Designing a nanobody against a NifU family protein

The surface this nanobody covers on its target, a bacterial NifU family protein, is built from helices and neighbouring loops. It mixes nonpolar and aromatic side chains with charged ones, and one loop carries a pair of cysteines.

Target sequence: MAETVTSNGPAAGAGTPATEVGTPATGAGTRERVEAVLEMIRPYVQADGGDIELVDIVEDIVQIRLAGACVGCMYSMMTLQAGIERMLKEQVPEIKAVEAIPF

Starting nanobody: QVKLQESGGGLVQPGESLTLSCAVSVRVRLSTVLGWYRQAPGKQREMVASIDFFGGADYLDSVKGRFTVSRDNTKNTVKLQMNSLKPEDTAIYYCNAEDESRYPATQYWGQGTQVTVSS

Here is the predicted structure of the unmutated complex.
């Protein structure tokens, strides 16, 4: 297994206290801000053999699909979903929850 | 080649604040935990703070409420805001990146930055 020295693609943080990362211009709609966060995460999920798709946002609940087996990754789908929800709530405060939708 | 590089250390008075920063140039994965450790003279290195990719943080009990760790996955930096500094916080502070997706876990360390709080 190769350990590479360079992080690729866009990245966003969800530190405590939160640091805004990859945020679109002030005034961006909820969907645009959710999409920005997911785009930051997607390369890291893809590197582990998975993918994230935004399905819809209904009454401030973000519906996603988590694709693929994260073969060799430490994260279960439940842990990944919880982490995504934490990050979204911090960076897009109007979001109430994240739901995983089956393929 | 330097994979983790700390900055922001210095000499301060008790009660003052410092912000440490670490530039991370190793590959970051969802499983990569970033953190800060410290080592005072004659003591073992101890974890001060850690933060996962999604912002879940953990702290040494003696610094909880005074120190805040944060990370910026876009800039690949991790920071430690140290408030209400005490003489017992005097140490060399090291940035750490740990990836536990493999066994055994892979760790990277910075060179360290001195923080001195006068007594």
């Amino acid at each position: 297994m190769a350990e590479t020295v360079t992080s690729n693609g866009p990245a966003a943080g969800a530190g405590t206290p939160a640091t805004e990362v990859g945020t679109p211009a002030t005034g961006a709609g909820t969907r645009e801000r959710v999409e920005a966060v997911l785009e930051m995460i997607r390369p890291y999920v893809q590197a582990d053999g998975g993918d994230i798709e935004l399905v819809d946002i209904v009454e401030d609940i973000v519906q996603i699909r988590l694709a693929g087996a994260c073969v060799g990754c430490m994260y279960s789908m439940m842990t990944l979903q919880a982490g995504i929800e934490r990050m979204l709530k911090e960076q897009v405060p109007e979001i109430k929850a994240v739901e995983a939708i089956p393929f | 080649q330097v994979k983790l590089q700390e900055s922001g250390g210095g000499l301060v008075q008790p009660g003052e604040s410092l912000t440490l920063s670490c530039a991370v140039s190793v590959r970051v994965r969802l499983s990569t935990v970033l953190g800060w450790y410290r080592q005072a003279p004659g003591k073992q290195r101890e974890m001060v703070a850690s933060i996962d990719f999604f912002g879940g943080a953990d702290y040494l009990d003696s610094v909880k409420g005074r120190f805040t760790v944060s990370r910026d996955n876009t800039k690949n930096t991790v920071k430690l805001q140290m408030n209400s500094l005490k003489p017992e916080d005097t140490a060399i502070y090291y940035c750490n990146a740990e990836d536990e997706s493999r066994y055994p876990a892979t760790q990277y360390w910075g060179q360290g930055t001195q923080v001195t709080v006068s007594s």

Every structure here is computed, and every binding outcome is inferred from those models without measurement.

At the start, binder L30 rests on target Y44, V45 and Y75, while binder F53 and F54 lie against the helices. Binder R29 forms a salt bridge with target D48, and binder S31 and S101 meet target M74. Each trial mutates the baseline, the best nanobody so far, and its mutations carry forward only if the prediction improves.

Trial 1 makes V28Y, S31Y and R102V. V28 grazes target Y44, S31 rests on target M74, and R102 has no steady partner. Is there any binding benefit?

Prediction: None. The set is a predicted liability, and the nanobody has no reliable placement. The tyrosines may crowd the interface, but no single mutation can be blamed.

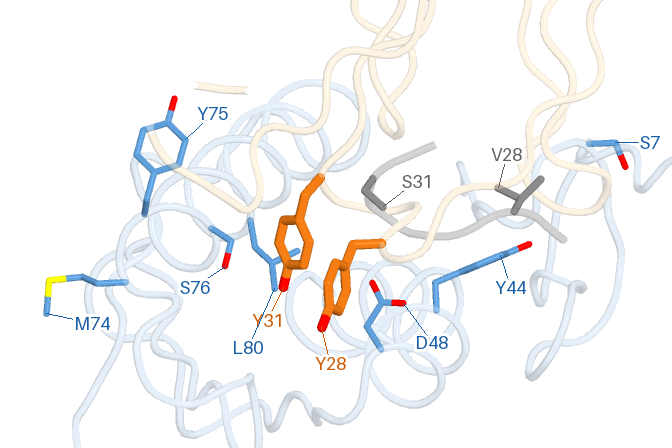
S31Y and V28Y near target Y44, M74 and Y75, with old side chains gray, new ones orange and target residues blue. These views use one predicted model apiece and draw its polar contacts as dashes; the text counts only contacts that most of the models share.

Trial 2 makes G55R and G56P, replacing glycines that brush target R86. Can you tell whether this damages the interface?

Prediction: Yes, modelled binding suffers badly, and no clear pose emerges. Arginine may repel target R86, and proline may distort the binder's turn.

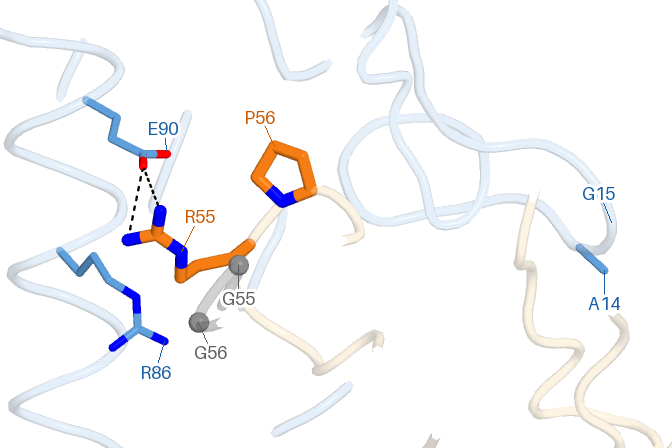
G55R and G56P near target R86 and E90.

Trial 3 makes R27G and F53S. R27 skims target A47, and F53 lies against target Y44 and M87. Good idea or bad idea for binding?

Prediction: Bad idea; expected binding drops steeply, with no settled pose. Serine probably leaves bare the nonpolar surface the ring covers, though glycine may also loosen its loop.

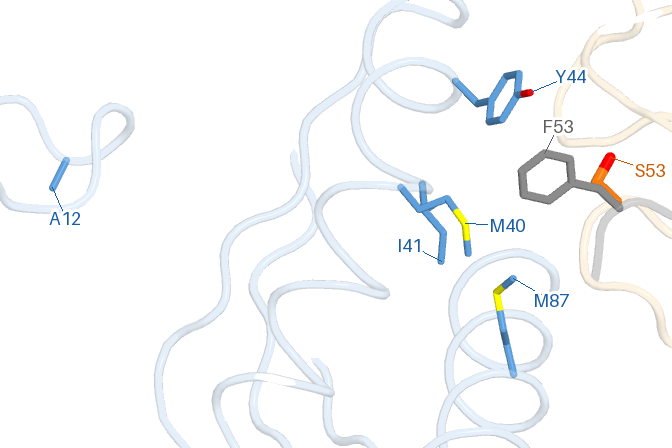
F53S near target M40, I41, Y44 and M87.

Trial 4 makes L30Y and I51T. L30 touches target Y44, V45 and Y75, with a backbone hydrogen bond to the last; I51 makes no lasting contact. Does binding gain anything?

Prediction: No, computed binding weakens. In a different pose, binder Y30 meets target V45, D48 and L80, giving up target Y44 and Y75, while binder T51 stays unengaged. Tyrosine may be too bulky for leucine's place.

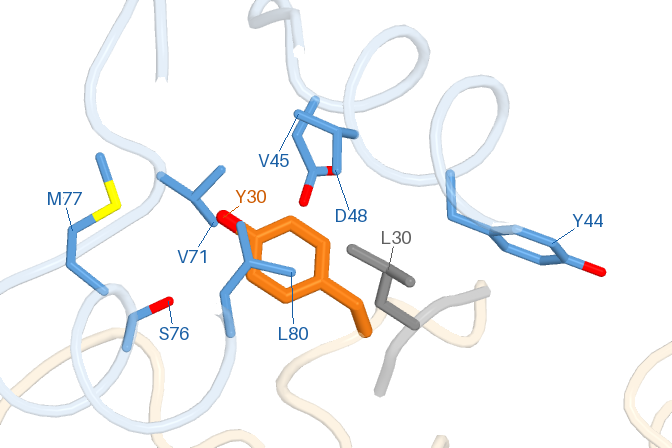
L30Y near target Y44, V45, D48 and L80.

Trial 5 makes S101R and P104Y. S101 leans on target M74, and P104 has no regular contact. Would you say this harms the interface?

Prediction: No, it is expected to benefit binding, and both mutations join the baseline. Binder R101 forms a salt bridge with target D48, hydrogen bonds to the backbone of target G72, and lies along target G72 and C73. The pose shifts, parting binder L30's side chain from target Y75 and binder S31 from target M74. Arginine's reach and charge plausibly help, though binder Y104, still without a partner, could act indirectly.

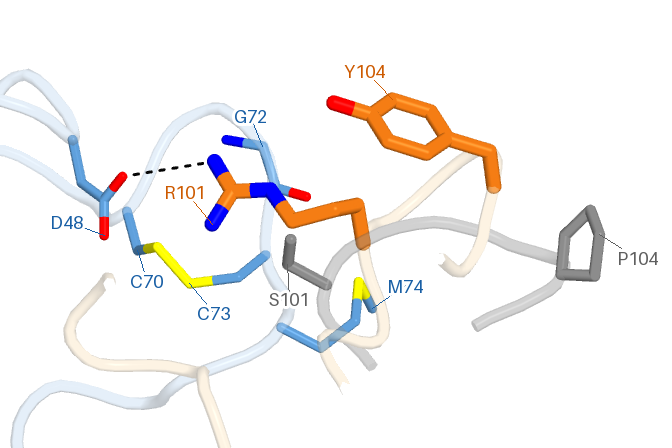
S101R and P104Y, with target D48, G72, C73 and M74.

Trial 6 makes R27F and F54E. R27 just reaches target A47, while F54 nestles among target L80, G83, I84 and M87. Is that a good or bad move?

Prediction: Bad; predicted binding falls sharply, and placement becomes uncertain. The likely cost is stripping water from a charged glutamate to set it on a nonpolar patch.

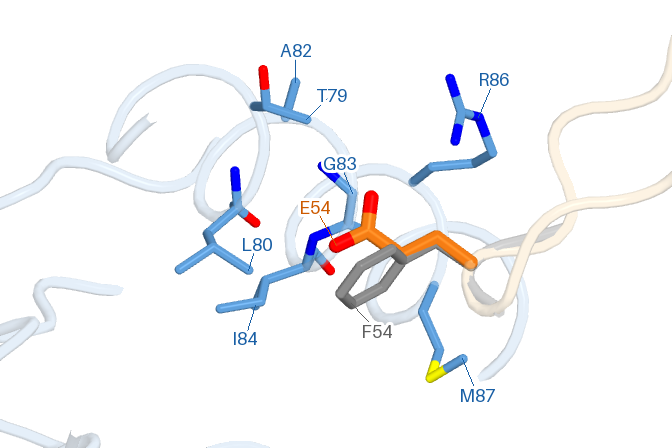
F54E, overlaid on the baseline pose, near target L80, G83, I84 and M87.

Trial 7 makes L30E and S31D. L30 sits on target Y44 and V45 and keeps its backbone bond to target Y75; S31 grazes target C73 and Y75. Any benefit here?

Prediction: None. The pair is a large predicted liability, with no dependable pose. Both acids may be repelled by target D48, and neither suits nonpolar packing.

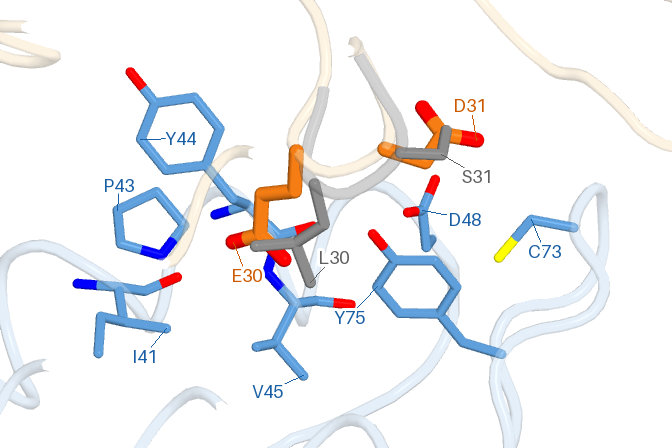
L30E and S31D, overlaid on the baseline pose, near target Y44, V45, D48 and Y75.

Trial 8 makes S31F, G56R and R102H. S31 lightly touches target C73 and Y75, G56 skims target R86, and R102 bonds backbone to backbone with target G72. Does the interface suffer?

Prediction: Yes, modelled binding suffers greatly, and the nanobody finds no definite position. Crowding at binder position 31 or repulsion from target R86 could be responsible.

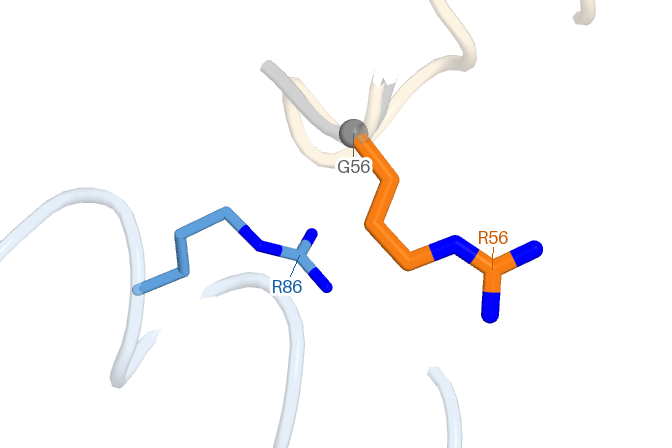
G56R, overlaid on the baseline pose, near target R86.

Trial 9 makes F54L, R101Y and R102F. F54 covers target L80, G83, I84 and M87, R101 pairs with target D48, and both arginines bond to target G72. Good idea or bad?

Prediction: Bad idea; computed binding plunges, leaving no trustworthy pose. Tyrosine cannot form the salt bridge, and leucine may underfill the ring's place.

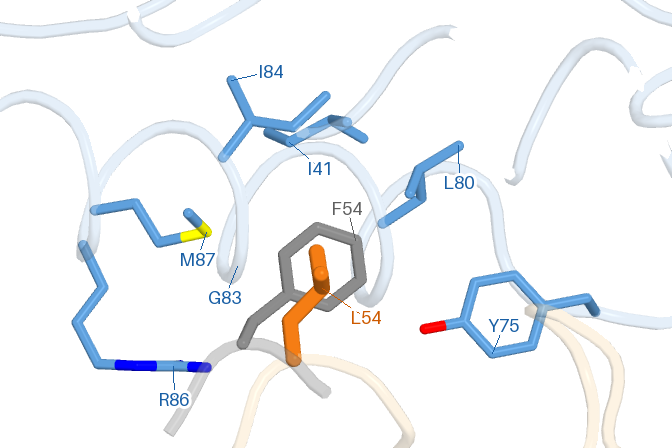
F54L near target L80, G83, I84 and M87.

Trial 10 makes G55H and E100K. G55 brushes target R86, and E100 has no steady partner. Is there anything to gain?

Prediction: Yes, a predicted benefit, and both mutations enter the baseline. Binder H55 hydrogen bonds to target E20 and E90 and presses against target M87 and E90, while binder K100 only grazes target M74. As the pose shifts, binder F53 trades target M87 for M40, and the binder's framework residue N73 bonds to target E20. Histidine's polar ring seems suited to this acidic edge, although the charge reversal may also contribute.

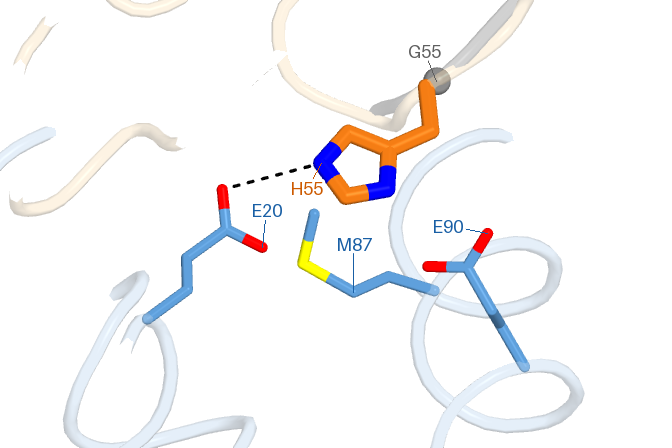
G55H near target E20, M87 and E90.

Trial 11 makes L30I, F53K and R101Y. L30 contacts target Y44 and V45, F53 contacts target M40, I41 and Y44, and R101 pairs with target D48. Can you tell whether these hurt binding?

Prediction: Yes, the expected damage is severe, and the pose is unresolved. Putting a charge on nonpolar surface while removing a salt bridge probably explains it.

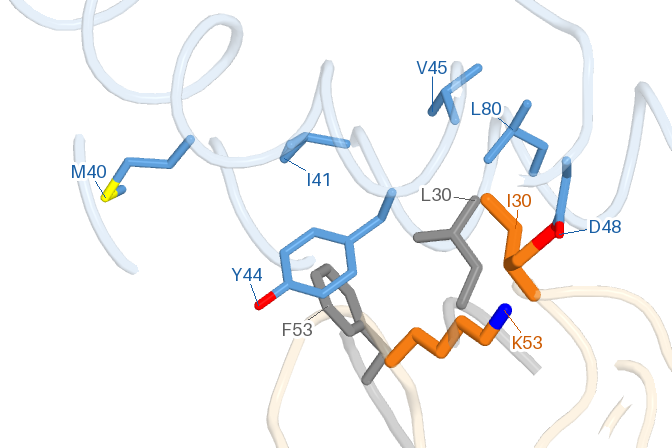
L30I and F53K near target M40, I41, Y44 and V45.

Trial 12 makes S31P and F54Y. S31 now rests on target Y75, and F54 is surrounded by target I41, Y75, L80, G83, I84 and M87. Good or bad for binding?

Prediction: Bad; modelled binding drops a long way, with no convincing placement. The pocket may lack room for a hydroxyl, or proline may bend the binder's loop.

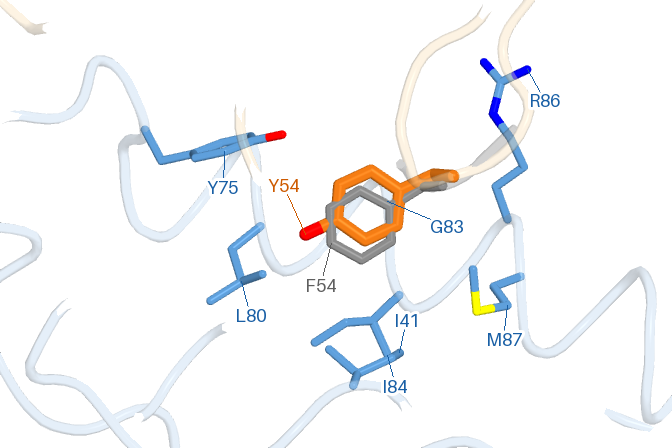
F54Y near target I41, Y75, L80, I84 and M87.

Trial 13 makes F54H and R101K. F54 occupies that same pocket, and R101 links target D48, G72 and C73. Does binding benefit?

Prediction: No, this is a heavy predicted liability, without a clear pose. A ring and a positive charge remain, but histidine may be too polar, and lysine may miss arginine's spread of hydrogen bonds.

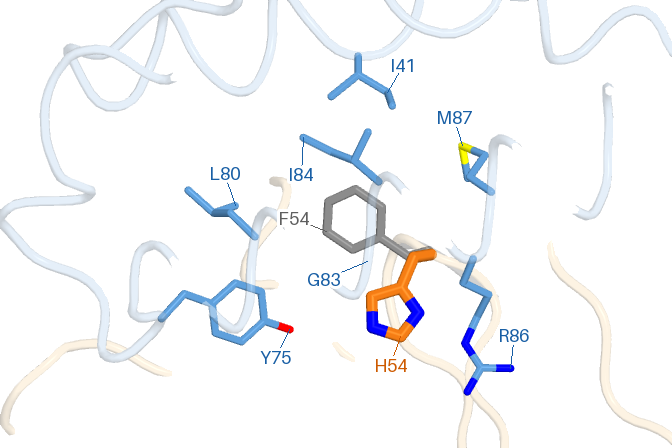
F54H, overlaid on the baseline pose, near target Y75, L80, I84 and M87.

Trial 14 makes L30N, F53L and F54M. L30 and F53 share target Y44, and F54 fills the pocket around target I84. Would you expect damage to the interface?

Prediction: Yes, computed binding is far weaker, and no pose stands out. Asparagine's polarity, the loss of two flat rings, or both could spoil the fit.

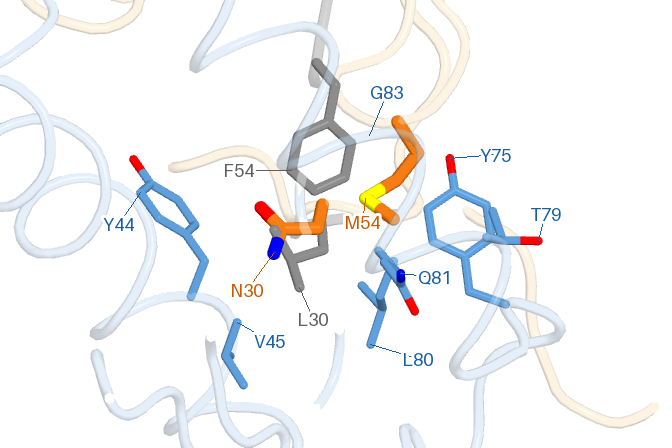
F54M and L30N, overlaid on the baseline pose, near target Y44, V45, Y75 and L80.

Trial 15 makes H55G, E98V and R101S. H55 bonds to target E20 and E90, R101 to target D48 and G72, and E98 has no lasting contact. Good idea or bad idea?

Prediction: Bad idea; predicted binding falls steeply. Binder G55 and S101 only graze the target, and V98 stays unengaged. In the shifted pose, binder N73 loses target E20, while binder R29 regains its salt bridge to target D48. That apparently fails to compensate, supporting a role for binder H55 and R101 without separating them.

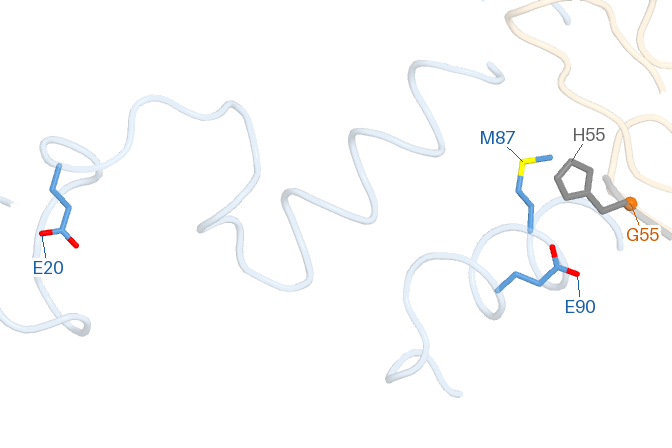
H55G near target E20, M87 and E90.

Trial 16 makes L30T and S31N. L30 lies on target Y44 and V45, and S31 on target Y75. Any binding benefit from this pair?

Prediction: None. The modelled loss is large, and placement is unreliable. Threonine is probably too short and polar to replace leucine, and asparagine may fit poorly beside it.

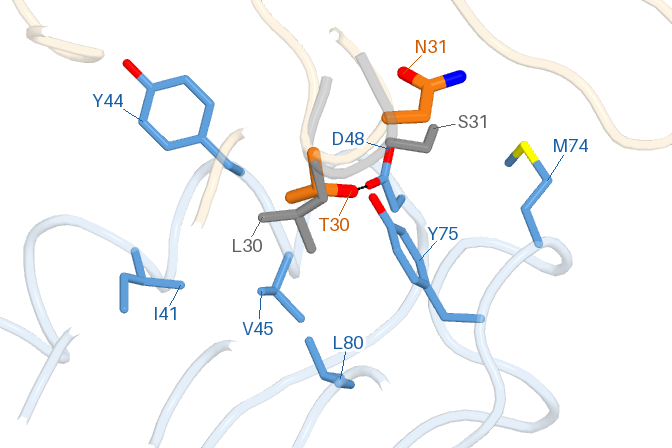
L30T and S31N near target Y44, V45 and Y75.

Trial 17 makes S31Y and F53Y. S31 meets target Y75, and F53 meets target M40, I41 and Y44. Do the tyrosines harm the interface?

Prediction: Yes, expected binding suffers greatly, with no settled pose. Every replacement of binder S31 accompanies a loss, suggesting tight space, but none is tested alone, and the hydroxyl at binder position 53 may matter too.

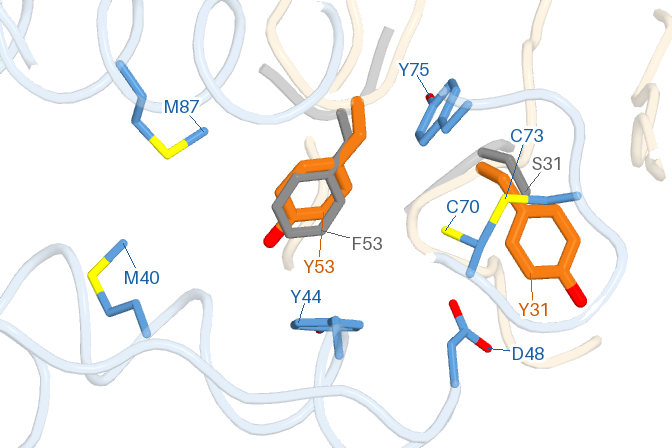
F53Y and S31Y near target M40, Y44, C73 and Y75.

Trial 18 makes R29K, T32F and Q107D. R29 now only brushes target Y44 and D48, while T32 and Q107 have no steady partners. Good move or bad?

Prediction: Good move; predicted affinity rises, and all three join the baseline. None of the new residues holds a steady target contact, so direct contacts do not explain the gain. The pose shifts, bringing binder R27 onto target Y44 and binder K100 onto target M74, while binder F53 leaves target M40 and binder T74 loses a hydrogen bond to target E20.

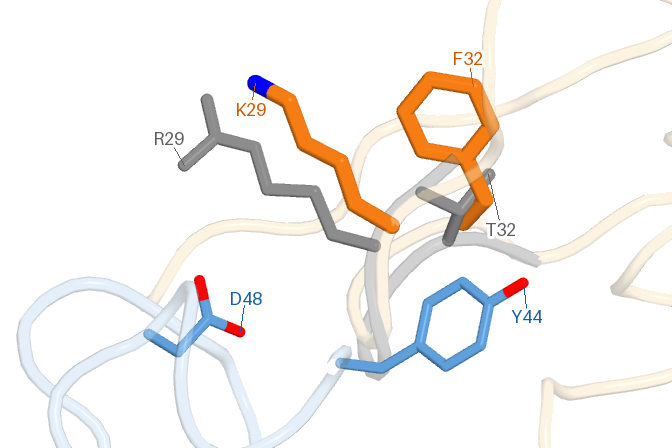
R29K and T32F, with target Y44 and D48.

The best design carries R29K, T32F, G55H, E100K, S101R, P104Y and Q107D. It is predicted to bind far better than the start, with a confidently modelled interface.

Final nanobody: QVKLQESGGGLVQPGESLTLSCAVSVRVKLSFVLGWYRQAPGKQREMVASIDFFHGADYLDSVKGRFTVSRDNTKNTVKLQMNSLKPEDTAIYYCNAEDKRRYYATDYWGQGTQVTVSS

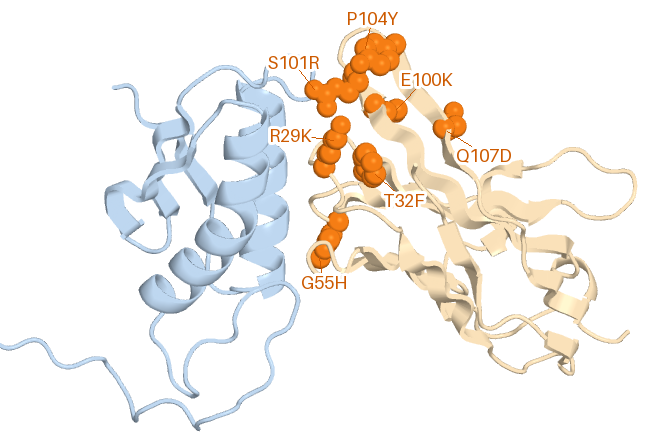
The final complex, with the target pale blue, the binder pale orange and side chains that differ from the start as orange spheres.

The predictions favor a nonpolar core on the binder: leucine at 30 against target Y44, V45, C70 and Y75, phenylalanine at 53 against target I41 and Y44, and phenylalanine at 54 in the pocket of target I41, Y75, L80, G83, I84 and M87. Around it they favor hydrogen bonding, with histidine at 55 reaching target E20 and E90, and arginines at 101 and 102 holding the target backbone around G72. Binder R101 pairs with target D48 in earlier baselines, but its final hydrogen bonds go to the backbone of target V71 and G72.

They disfavor charged or polar replacements in the core, larger residues in place of binder S31, and arginine or proline in the binder's turn at 55 and 56. Even conservative core swaps accompany predicted losses. Since every trial combines mutations, each preference for a single position remains an inference.